Scientist: The target is a DeoR/GlpR transcriptional regulator from Rhodospirillales.

Target sequence: MGRSAAKKHQRQERIVEALRSNTALRIGELAEALGVSGETIRRDLAELDQSGSVSRTYGGAVARTITSEPVWSVRHTEYRSERTQIAKGAFSLVTPGDIIFLETGSTMMHFAELLAAEAERLTVITSGLAVALAVAQNPKITVHVCPGLLDLHEASVTGAETEHFLQRYNANLAFVGSTGITGEGLYESHPGIGAIKRTMLSRAKRRVALLDHSKFGQASLMVACPLNEVDVLVSDRRPDGELAQALERAGVEILV

Starting minibinder sequence: SRRRKRSDGDGGEDDAELDRQWDSIQFKLRILIPLLEEDEDVSDQQDFNLHLVKAALRWMENAEDPPTAAQVALFQAIVQHVADELLAQ

The two are predicted to dock like this:
């Protein structure tokens, strides 16, 4: 980890601790923590709060002042094209009127955002809180949020109530992620999420895994399901070697 | 804000506090975004948290009704969770 990363880590800790304490942040404190001018902070807050108000806790009049440079534009991290590519591939499988299961996960969020922006008539059934919030922005999508025990780390519900709820549906497609894929199947590091994944796959006509190439050959805590329970792998890269042979034997279609 | 005004409440001060908390949470989510975007090597969890924060903020900005105590509690928990994850890194 380079010197820039260590300096950023210490700045992040100062800001995050201030957010946790419920202490009102002042522009000067935030500017110092982010390493930018107070005028930059004021502009970026004004741009972000274009709805016209900011909490009294944070000095609303100052937040509405227009400045010359936004803080959020200083560091544009272009989103990884791998996940954008996977989201587009997954979207190509969806037909208006479909009922789909969506699991939680980073790659799934990119797909959810594309659905929110572009999907027509769709029913989404999801265990993921973040996924639900994203797709609900599209009024053409009917969203069913699973009941169950909320795990905030995964922003997902799990448990017997969740599994029972999913078992009442027949979906056209299930879209799931994974912590890794080998010849043994899809892996999961969280047993509760693994159980939900298996249930979604068991109740769908077409079972789709969304994984970027960094997951190829990666094993983790448990095998959530064997490869023969997956119909399509959508990825940014075509697998090779032993994984490719295992996928072919299992009859898994590869979409890149 | 485009939220509807409250017409009734069990106590005006409690309802006003919910409104203040709602606005404060939105501000905190806005601050979390650049913190989550600063890494060159974004972990899957940090990428997920970024999208969670953005989705939560957008939902709150578009809400039409006054916030409930349960909604405030949920979105406060999201802020706390993402903050805790950043500190753990």
């Amino acid at each position: 980890m380079g010197r820039s990363a260590a300096k950023k880590h210490q700045r992040q800790e100062r800001i995050v601790e201030a957010l946790r304490s419920n202490t009102a942040l002042r522009i000067g404190e935030l500017a110092e923590a982010l390493g930018v001018s107070g005028e930059t902070i004021r502009r970026d807050l004004a741009e972000l709060d274009q709805s016209g108000s900011v909490s009294r806790t944070y000095g609303g009049a100052v937040a509405r002042t227009i400045t010359s440079e936004p803080v959020w534009s200083v560091r544009h991290t272009e989103y990884r094209s791998e996940r954008t590519q996977i989201a587009k591939g997954a979207f190509s499988l969806v037909t208006p009127g479909d009922i789909i299961f969506l699991e939680t996960g980073s790659t799934m969020m990119h797909f959810a955002e594309l659905l929110a922006a572009e999907a027509e008539r769709l029913t989404v059934i999801t265990s993921g809180l973040a996924v639900a919030l994203a797709v609900a922005q599209n009024p053409k999508i009917t969203v069913h949020v699973c009941p169950g025990l909320l795990d905030l780390h995964e922003a997902s519900v799990t448990g017997a109530e969740t599994e029972h709820f999913l078992q009442r549906y027949n979906a056209n497609l299930a879209f799931v992620g994974s912590t890794g894929i080998t010849g043994e199947g899809l892996y999961e590091s969280h047993p509760g999420i693994g159980a939900i994944k298996r249930t979604m796959l068991s109740r769908a006509k077409r079972r789709v895994a969304l994984l970027d190439h960094s997951k190829f050959g990666q094993a983790s805590l448990m095998v959530a399901c064997p490869l023969n329970e997956v119909d399509v792998l959508v990825s940014d890269r075509r697998p090779d070697g032993e994984l490719a042979q295992a996928l072919e034997r299992a009859g898994v279609e590869i979409l890149v | 804000s485009r939220r509807r005004k409250r017409s009734d409440g069990d106590g005006g001060e409690d309802d006003a506090e919910l409104d203040r908390q709602w606005d404060s949470i939105q501000f905190k989510l806005r601050i979390l975004i650049p913190l989550l975007e600063e890494d060159e090597d974004v972990s899957d969890q940090q990428d997920f948290n970024l999208h969670l924060v953005k989705a939560a903020l957008r939902w709150m900005e578009n809400a039409e009704d006054p916030p409930t105590a349960a909604q405030v509690a949920l979105f406060q928990a999201i802020v706390q969770h993402v903050a805790d994850e950043l500190l753990a890194q």

Colleague: Every structure and outcome here comes from prediction rather than measurement.

Scientist: What does p.Phe48Tyr do in the binder's second helix?

Colleague: It is computed to be strongly unfavorable. Phe48 nestles among the target's Gly105, Ser106, Met109, Ala130, Glu154 and Ala155, whereas the tyrosine variant has no reliable placement. The pocket may lack room or a partner for the added hydroxyl. The starting design remains the parent.

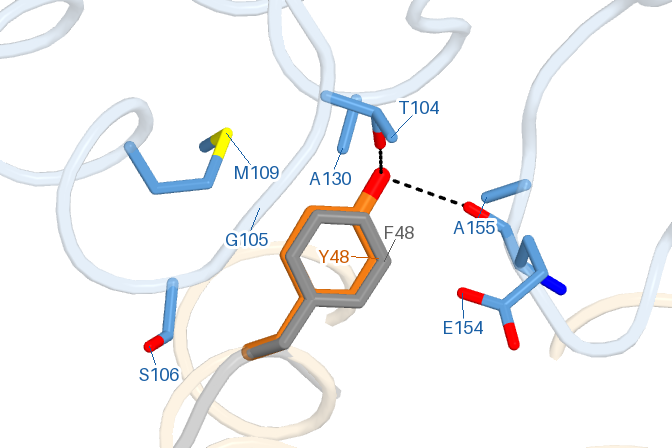
Binder p.Phe48Tyr is shown with the old side chain gray, the new one orange, and target residues, including Met109 and Ala130, blue. Only one of the repeated predictions is pictured each time, with dashes for its possible hydrogen bonds; the text follows the consensus of the predictions, so the two can differ.

Scientist: And p.Lys28Trp, in the first helix?

Colleague: That is also computed to be very unfavorable. Lys28 lies against target Leu19 and hydrogen-bonds to its backbone. With tryptophan, the complex becomes uncertain, perhaps because a rigid ring cannot reproduce lysine's flexible reach.

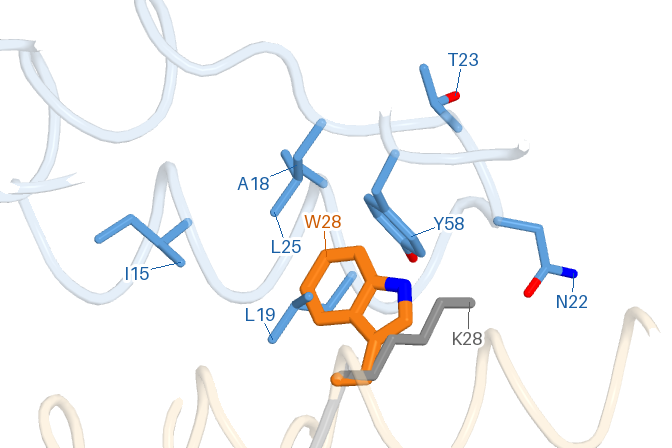
Binder p.Lys28Trp is overlaid on the parent's pose, near target Leu19 and Leu25.

Scientist: How does p.His51Arg fare, in the second helix?

Colleague: This round is computed to be favorable, and the variant becomes the parent. His51 touches target Tyr79, Met109, His110 and Glu113, hydrogen-bonding to the glutamate. Arginine gives up Tyr79, keeps the others, hydrogen-bonds to His110 and forms a salt bridge with Glu113. Charge pairing plausibly helps, though the binder also shifts, gaining contacts from its Ser24 and Lys28 to target Leu25.

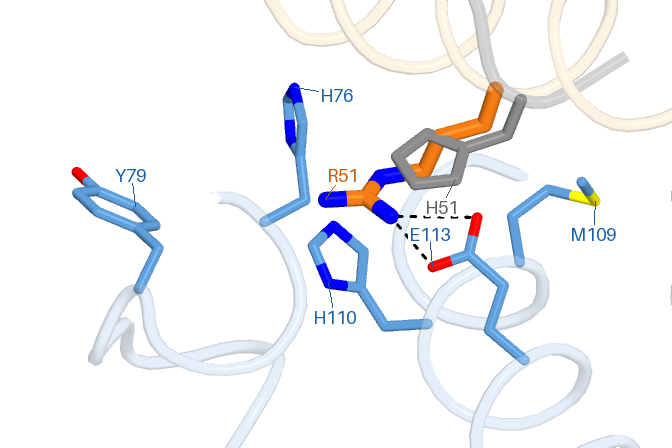
Binder p.His51Arg appears with target Tyr79, Met109, His110 and Glu113.

Scientist: With Arg51 in place, what about p.Phe48Gln?

Colleague: The substitution is computed to be highly unfavorable. The phenyl ring's fit against target Met109, Ala130 and their neighbors gives way to an unresolved binding mode. Together with tyrosine, this suggests that the pocket prefers an entirely nonpolar side chain.

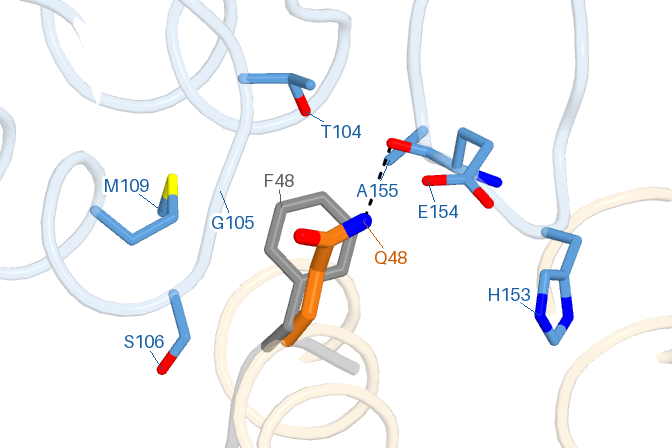
Binder p.Phe48Gln is drawn among target Gly105, Met109 and Ala155.

Scientist: What happens with p.Gln26Trp, in the first helix?

Colleague: It is computed to be sharply unfavorable. Gln26 has no persistent target contact, yet the tryptophan variant cannot be placed with confidence. The contacts don't explain this one.

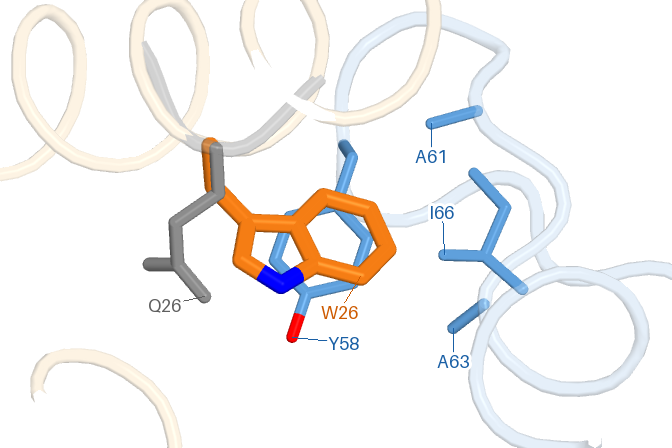
Binder p.Gln26Trp is superimposed on the parent's pose, beside target Tyr58, Ala63 and Ile66.

Scientist: And p.Asp47Leu, in the second helix?

Colleague: Leucine there is computed to be strongly unfavorable. In this parent, Asp47 hydrogen-bonds to target Ser106 and His110. Leucine cannot make those bonds, which may be why no dependable complex emerges.

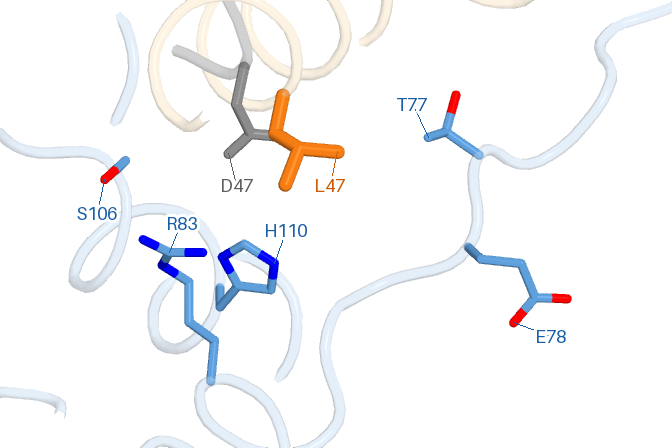
Binder p.Asp47Leu is shown with target Arg83, Ser106 and His110.

Scientist: In the third helix, what does p.Gln80Trp do?

Colleague: It is computed to be unfavorable by a wide margin. Gln80 only grazes target Arg20 and Asn22, while tryptophan rests against both and hydrogen-bonds to the Arg20 backbone. Contacts also appear along the first helix, although binder Ala83 loses Arg20. These changes don't readily explain the drop, and they show that added contacts need not improve a design.

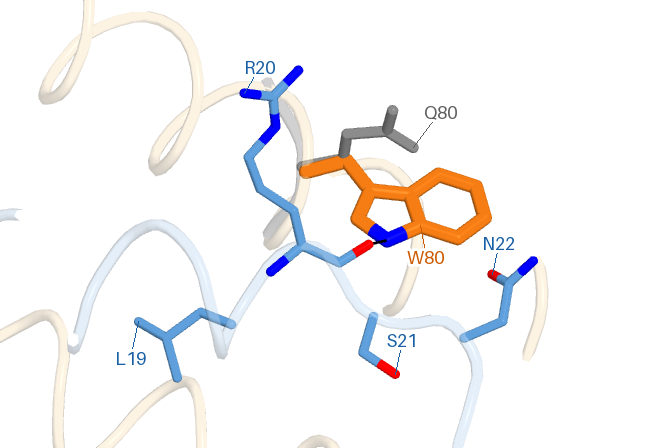
Binder p.Gln80Trp appears beside target Arg20 and Asn22.

Scientist: How about p.Leu35Ile, in the first helix?

Colleague: That is computed to be roughly neutral, so the parent stays. Leucine touches target Gln12, and isoleucine touches Val16 instead. Binder Arg51 and Asp84 lose some packing, but the similar hydrophobic side chain seems tolerated.

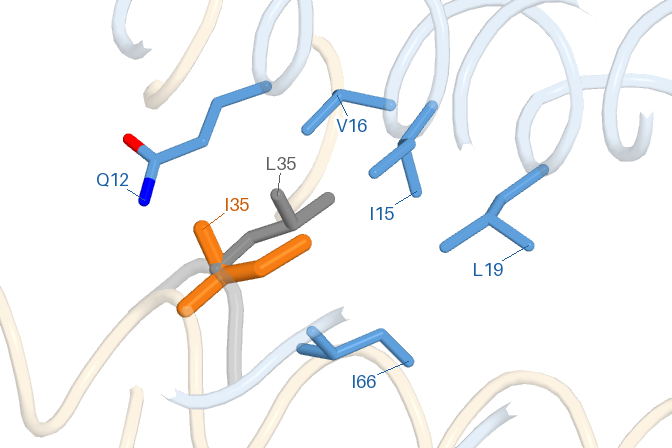
Binder p.Leu35Ile is drawn with target Gln12, Ile15 and Val16.

Scientist: What comes of p.Leu52Tyr, in the second helix?

Colleague: Tyrosine is computed to be favorable, so the parent now carries both Arg51 and Tyr52. Leu52 contacts target Ala130, and the larger ring also reaches Leu129 and Ala155, probably covering this nonpolar patch more fully. The binder shifts as well, bringing its Phe27 against target Leu30.

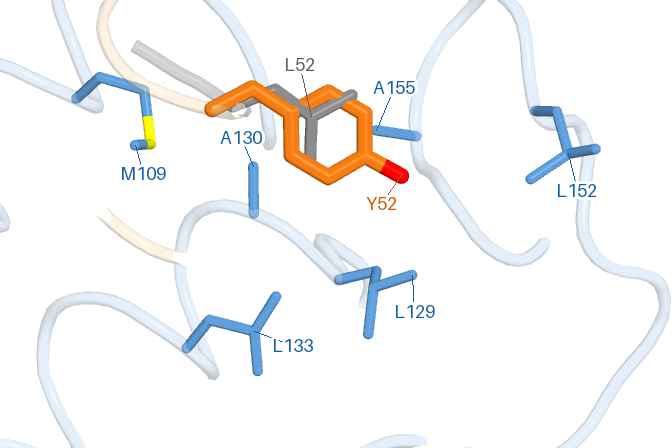
Binder p.Leu52Tyr is shown among target Leu129, Ala130 and Ala155.

Scientist: And p.Glu37Leu, in the first helix?

Colleague: This round is computed to be very unfavorable. Glu37 just brushes target Arg75, and leucine is similarly marginal against His76. The binder moves, however, and its Lys28 loses the hydrogen bond to the target's Leu19 backbone, so the cost may be indirect.

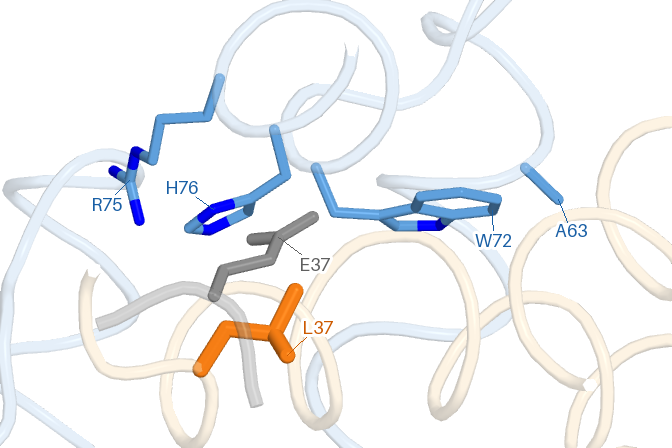
Binder p.Glu37Leu appears near target Trp72, Arg75 and His76.

Scientist: Back at position 47, how does p.Asp47Gln fare?

Colleague: It is computed to be highly unfavorable. Asp47 now forms a salt bridge with target Arg83 and a hydrogen bond with His110, while the glutamine variant has no trustworthy pose. Glutamine is longer and uncharged, so polarity alone appears insufficient.

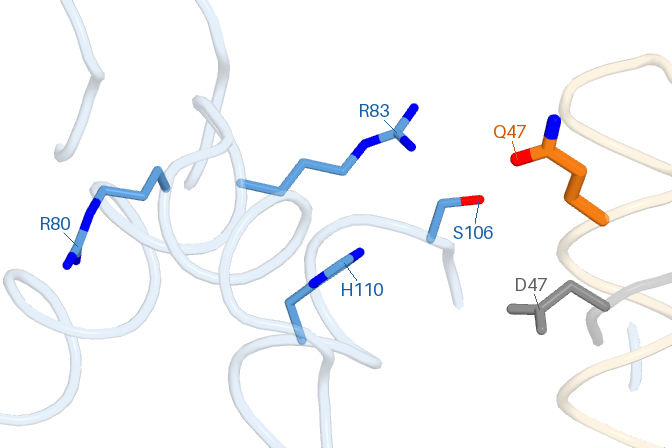
Binder p.Asp47Gln is drawn with target Arg83 and His110.

Scientist: What about its neighbor, with p.Gln46Tyr?

Colleague: That is computed to be unfavorable. Neither side chain steadily touches the target. Nearby, though, binder Gln45 loses target His153, and binder Asp44 comes close to target Asp212, where like charges could repel.

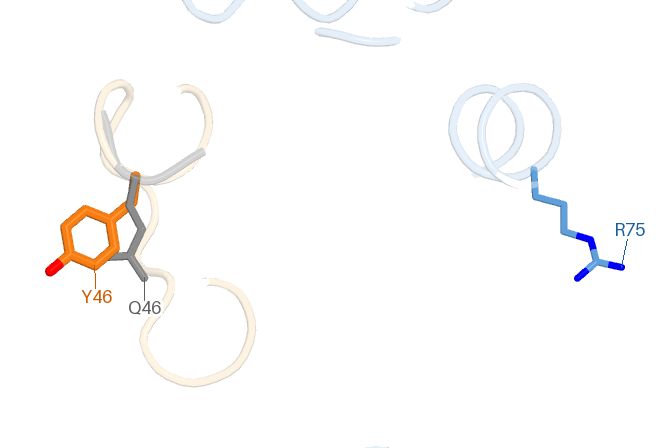
Binder p.Gln46Tyr is shown with target Arg75.

Scientist: And p.Arg30Lys, in the first helix?

Colleague: It is computed to make little difference, and the parent keeps arginine. The salt bridge to target Asp49 gives way to glancing contacts with Leu45, Leu48 and Asp49, and binder Gln45 loses target His153. That bridge seems dispensable, at least while the positive charge remains.

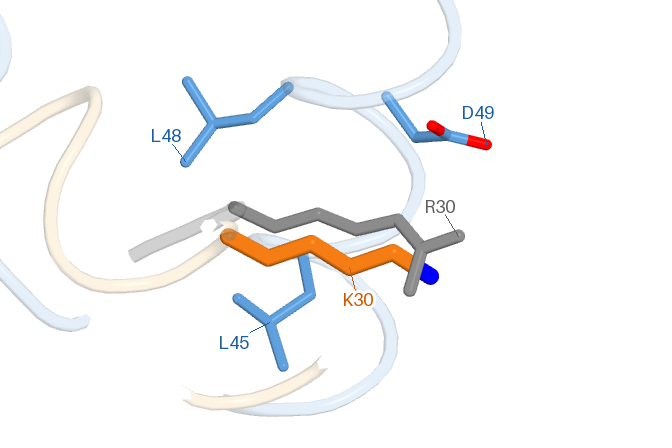
Binder p.Arg30Lys appears beside target Leu45, Leu48 and Asp49.

Scientist: What does p.Asp47Thr do?

Colleague: Threonine is computed to be strongly unfavorable. It hardly reaches target Arg83 and His110, forfeiting aspartate's salt bridge and hydrogen bond, and binder Leu87 loses target Arg20. Leucine, glutamine and threonine all remove the carboxylate, the likeliest common cause.

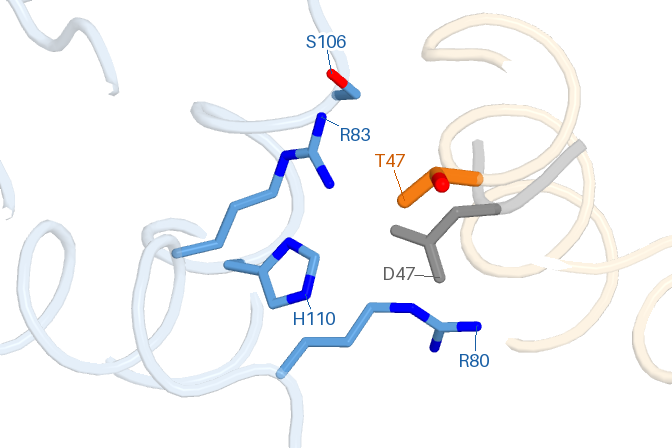
Binder p.Asp47Thr is drawn near target Arg83, Ser106 and His110.

Scientist: How about p.Val42Asp, in the loop between the first two helices?

Colleague: It is computed to be heavily unfavorable. Valine skims target Arg80, and aspartate skims Arg83 without forming a salt bridge. The binder shifts: its Phe27 leaves target Leu30 and Leu45, its Arg51 loses packing with His110, and its Asp44 approaches Asp212. That wider disturbance may account for the result.

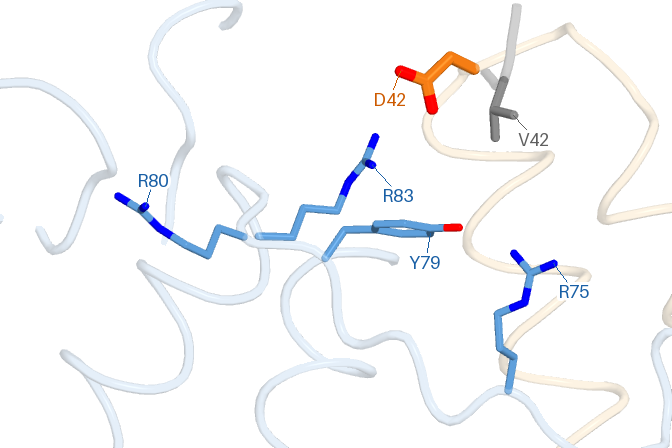
Binder p.Val42Asp is shown with target Tyr79, Arg80 and Arg83.

Scientist: And p.Phe75Met, in the third helix?

Colleague: Methionine is computed to be unfavorable. Phe75 rests against target Leu133, whereas its replacement holds no steady contact, and binder Phe27 loses target Leu45. A broad ring probably covers Leu133 better than a slender, flexible chain.

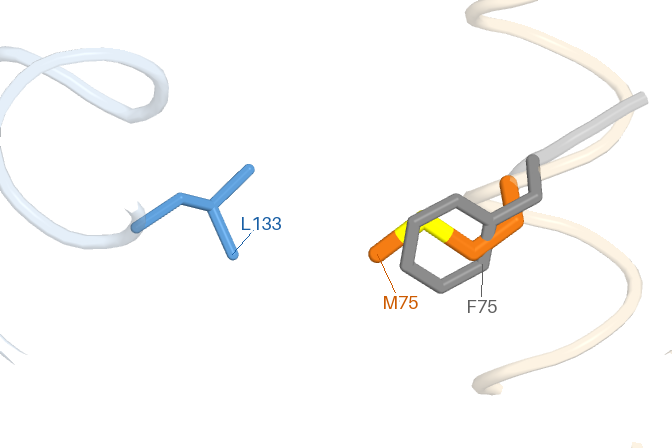
Binder p.Phe75Met appears beside target Leu133.

Scientist: What happens in the loop with p.Val42Tyr?

Colleague: This substitution is computed to be unfavorable. Tyrosine trades valine's faint touch on target Arg80 for packing against Tyr79, and binder Glu38 gains target Trp72. But binder Lys28 loses its hydrogen bond to the target's Leu19 backbone. As with aspartate, changing this loop seems to disturb contacts elsewhere.

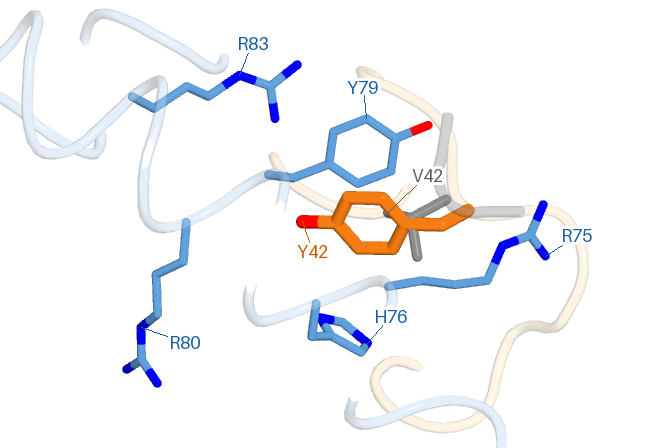
Binder p.Val42Tyr is drawn among target His76, Tyr79 and Arg80.

Scientist: Which design comes out best overall?

Colleague: The one carrying p.His51Arg/p.Leu52Tyr. It is computed to be far more favorable than the start, with a confidently predicted interface.

Final sequence: SRRRKRSDGDGGEDDAELDRQWDSIQFKLRILIPLLEEDEDVSDQQDFNLRYVKAALRWMENAEDPPTAAQVALFQAIVQHVADELLAQ

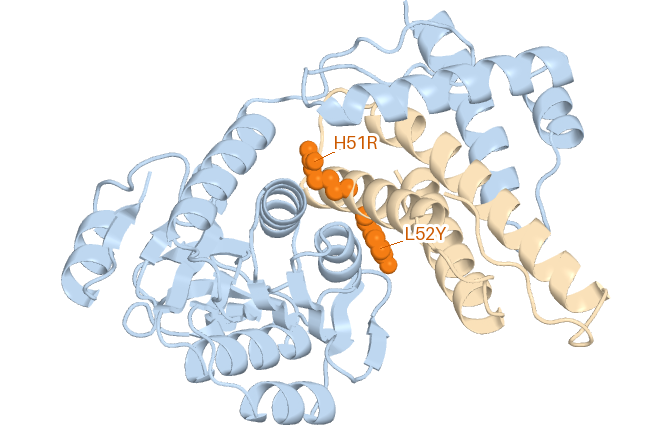
The whole complex shows the target in pale blue and the binder in pale orange, with the p.His51Arg/p.Leu52Tyr side chains as orange spheres.

Scientist: So what does this target want from a binder?

Colleague: The predictions favor a second helix with aromatic packing flanked by matched charges. Binder position 48 suits phenylalanine, in the pocket around target Met109 and Ala130, while position 52 suits a tyrosine reaching target Leu129 and Ala155. Aspartate at 47 pairs with target Arg83, arginine at 51 pairs with target Glu113, and both hydrogen-bond to target His110.

On the other helices, they favor lysine at 28, reaching the target's backbone around Leu19, and phenylalanine at 75, against target Leu133. Conservative substitutions at binder positions 30 and 35 appear tolerated.

They disfavor polar groups at 48, losing the carboxylate at 47, tryptophan at 26, 28 or 80, and tyrosine at 46. They also favor keeping binder Glu37 and Val42, where the substitutions tried cost contacts elsewhere, even though those residues scarcely touch the target themselves.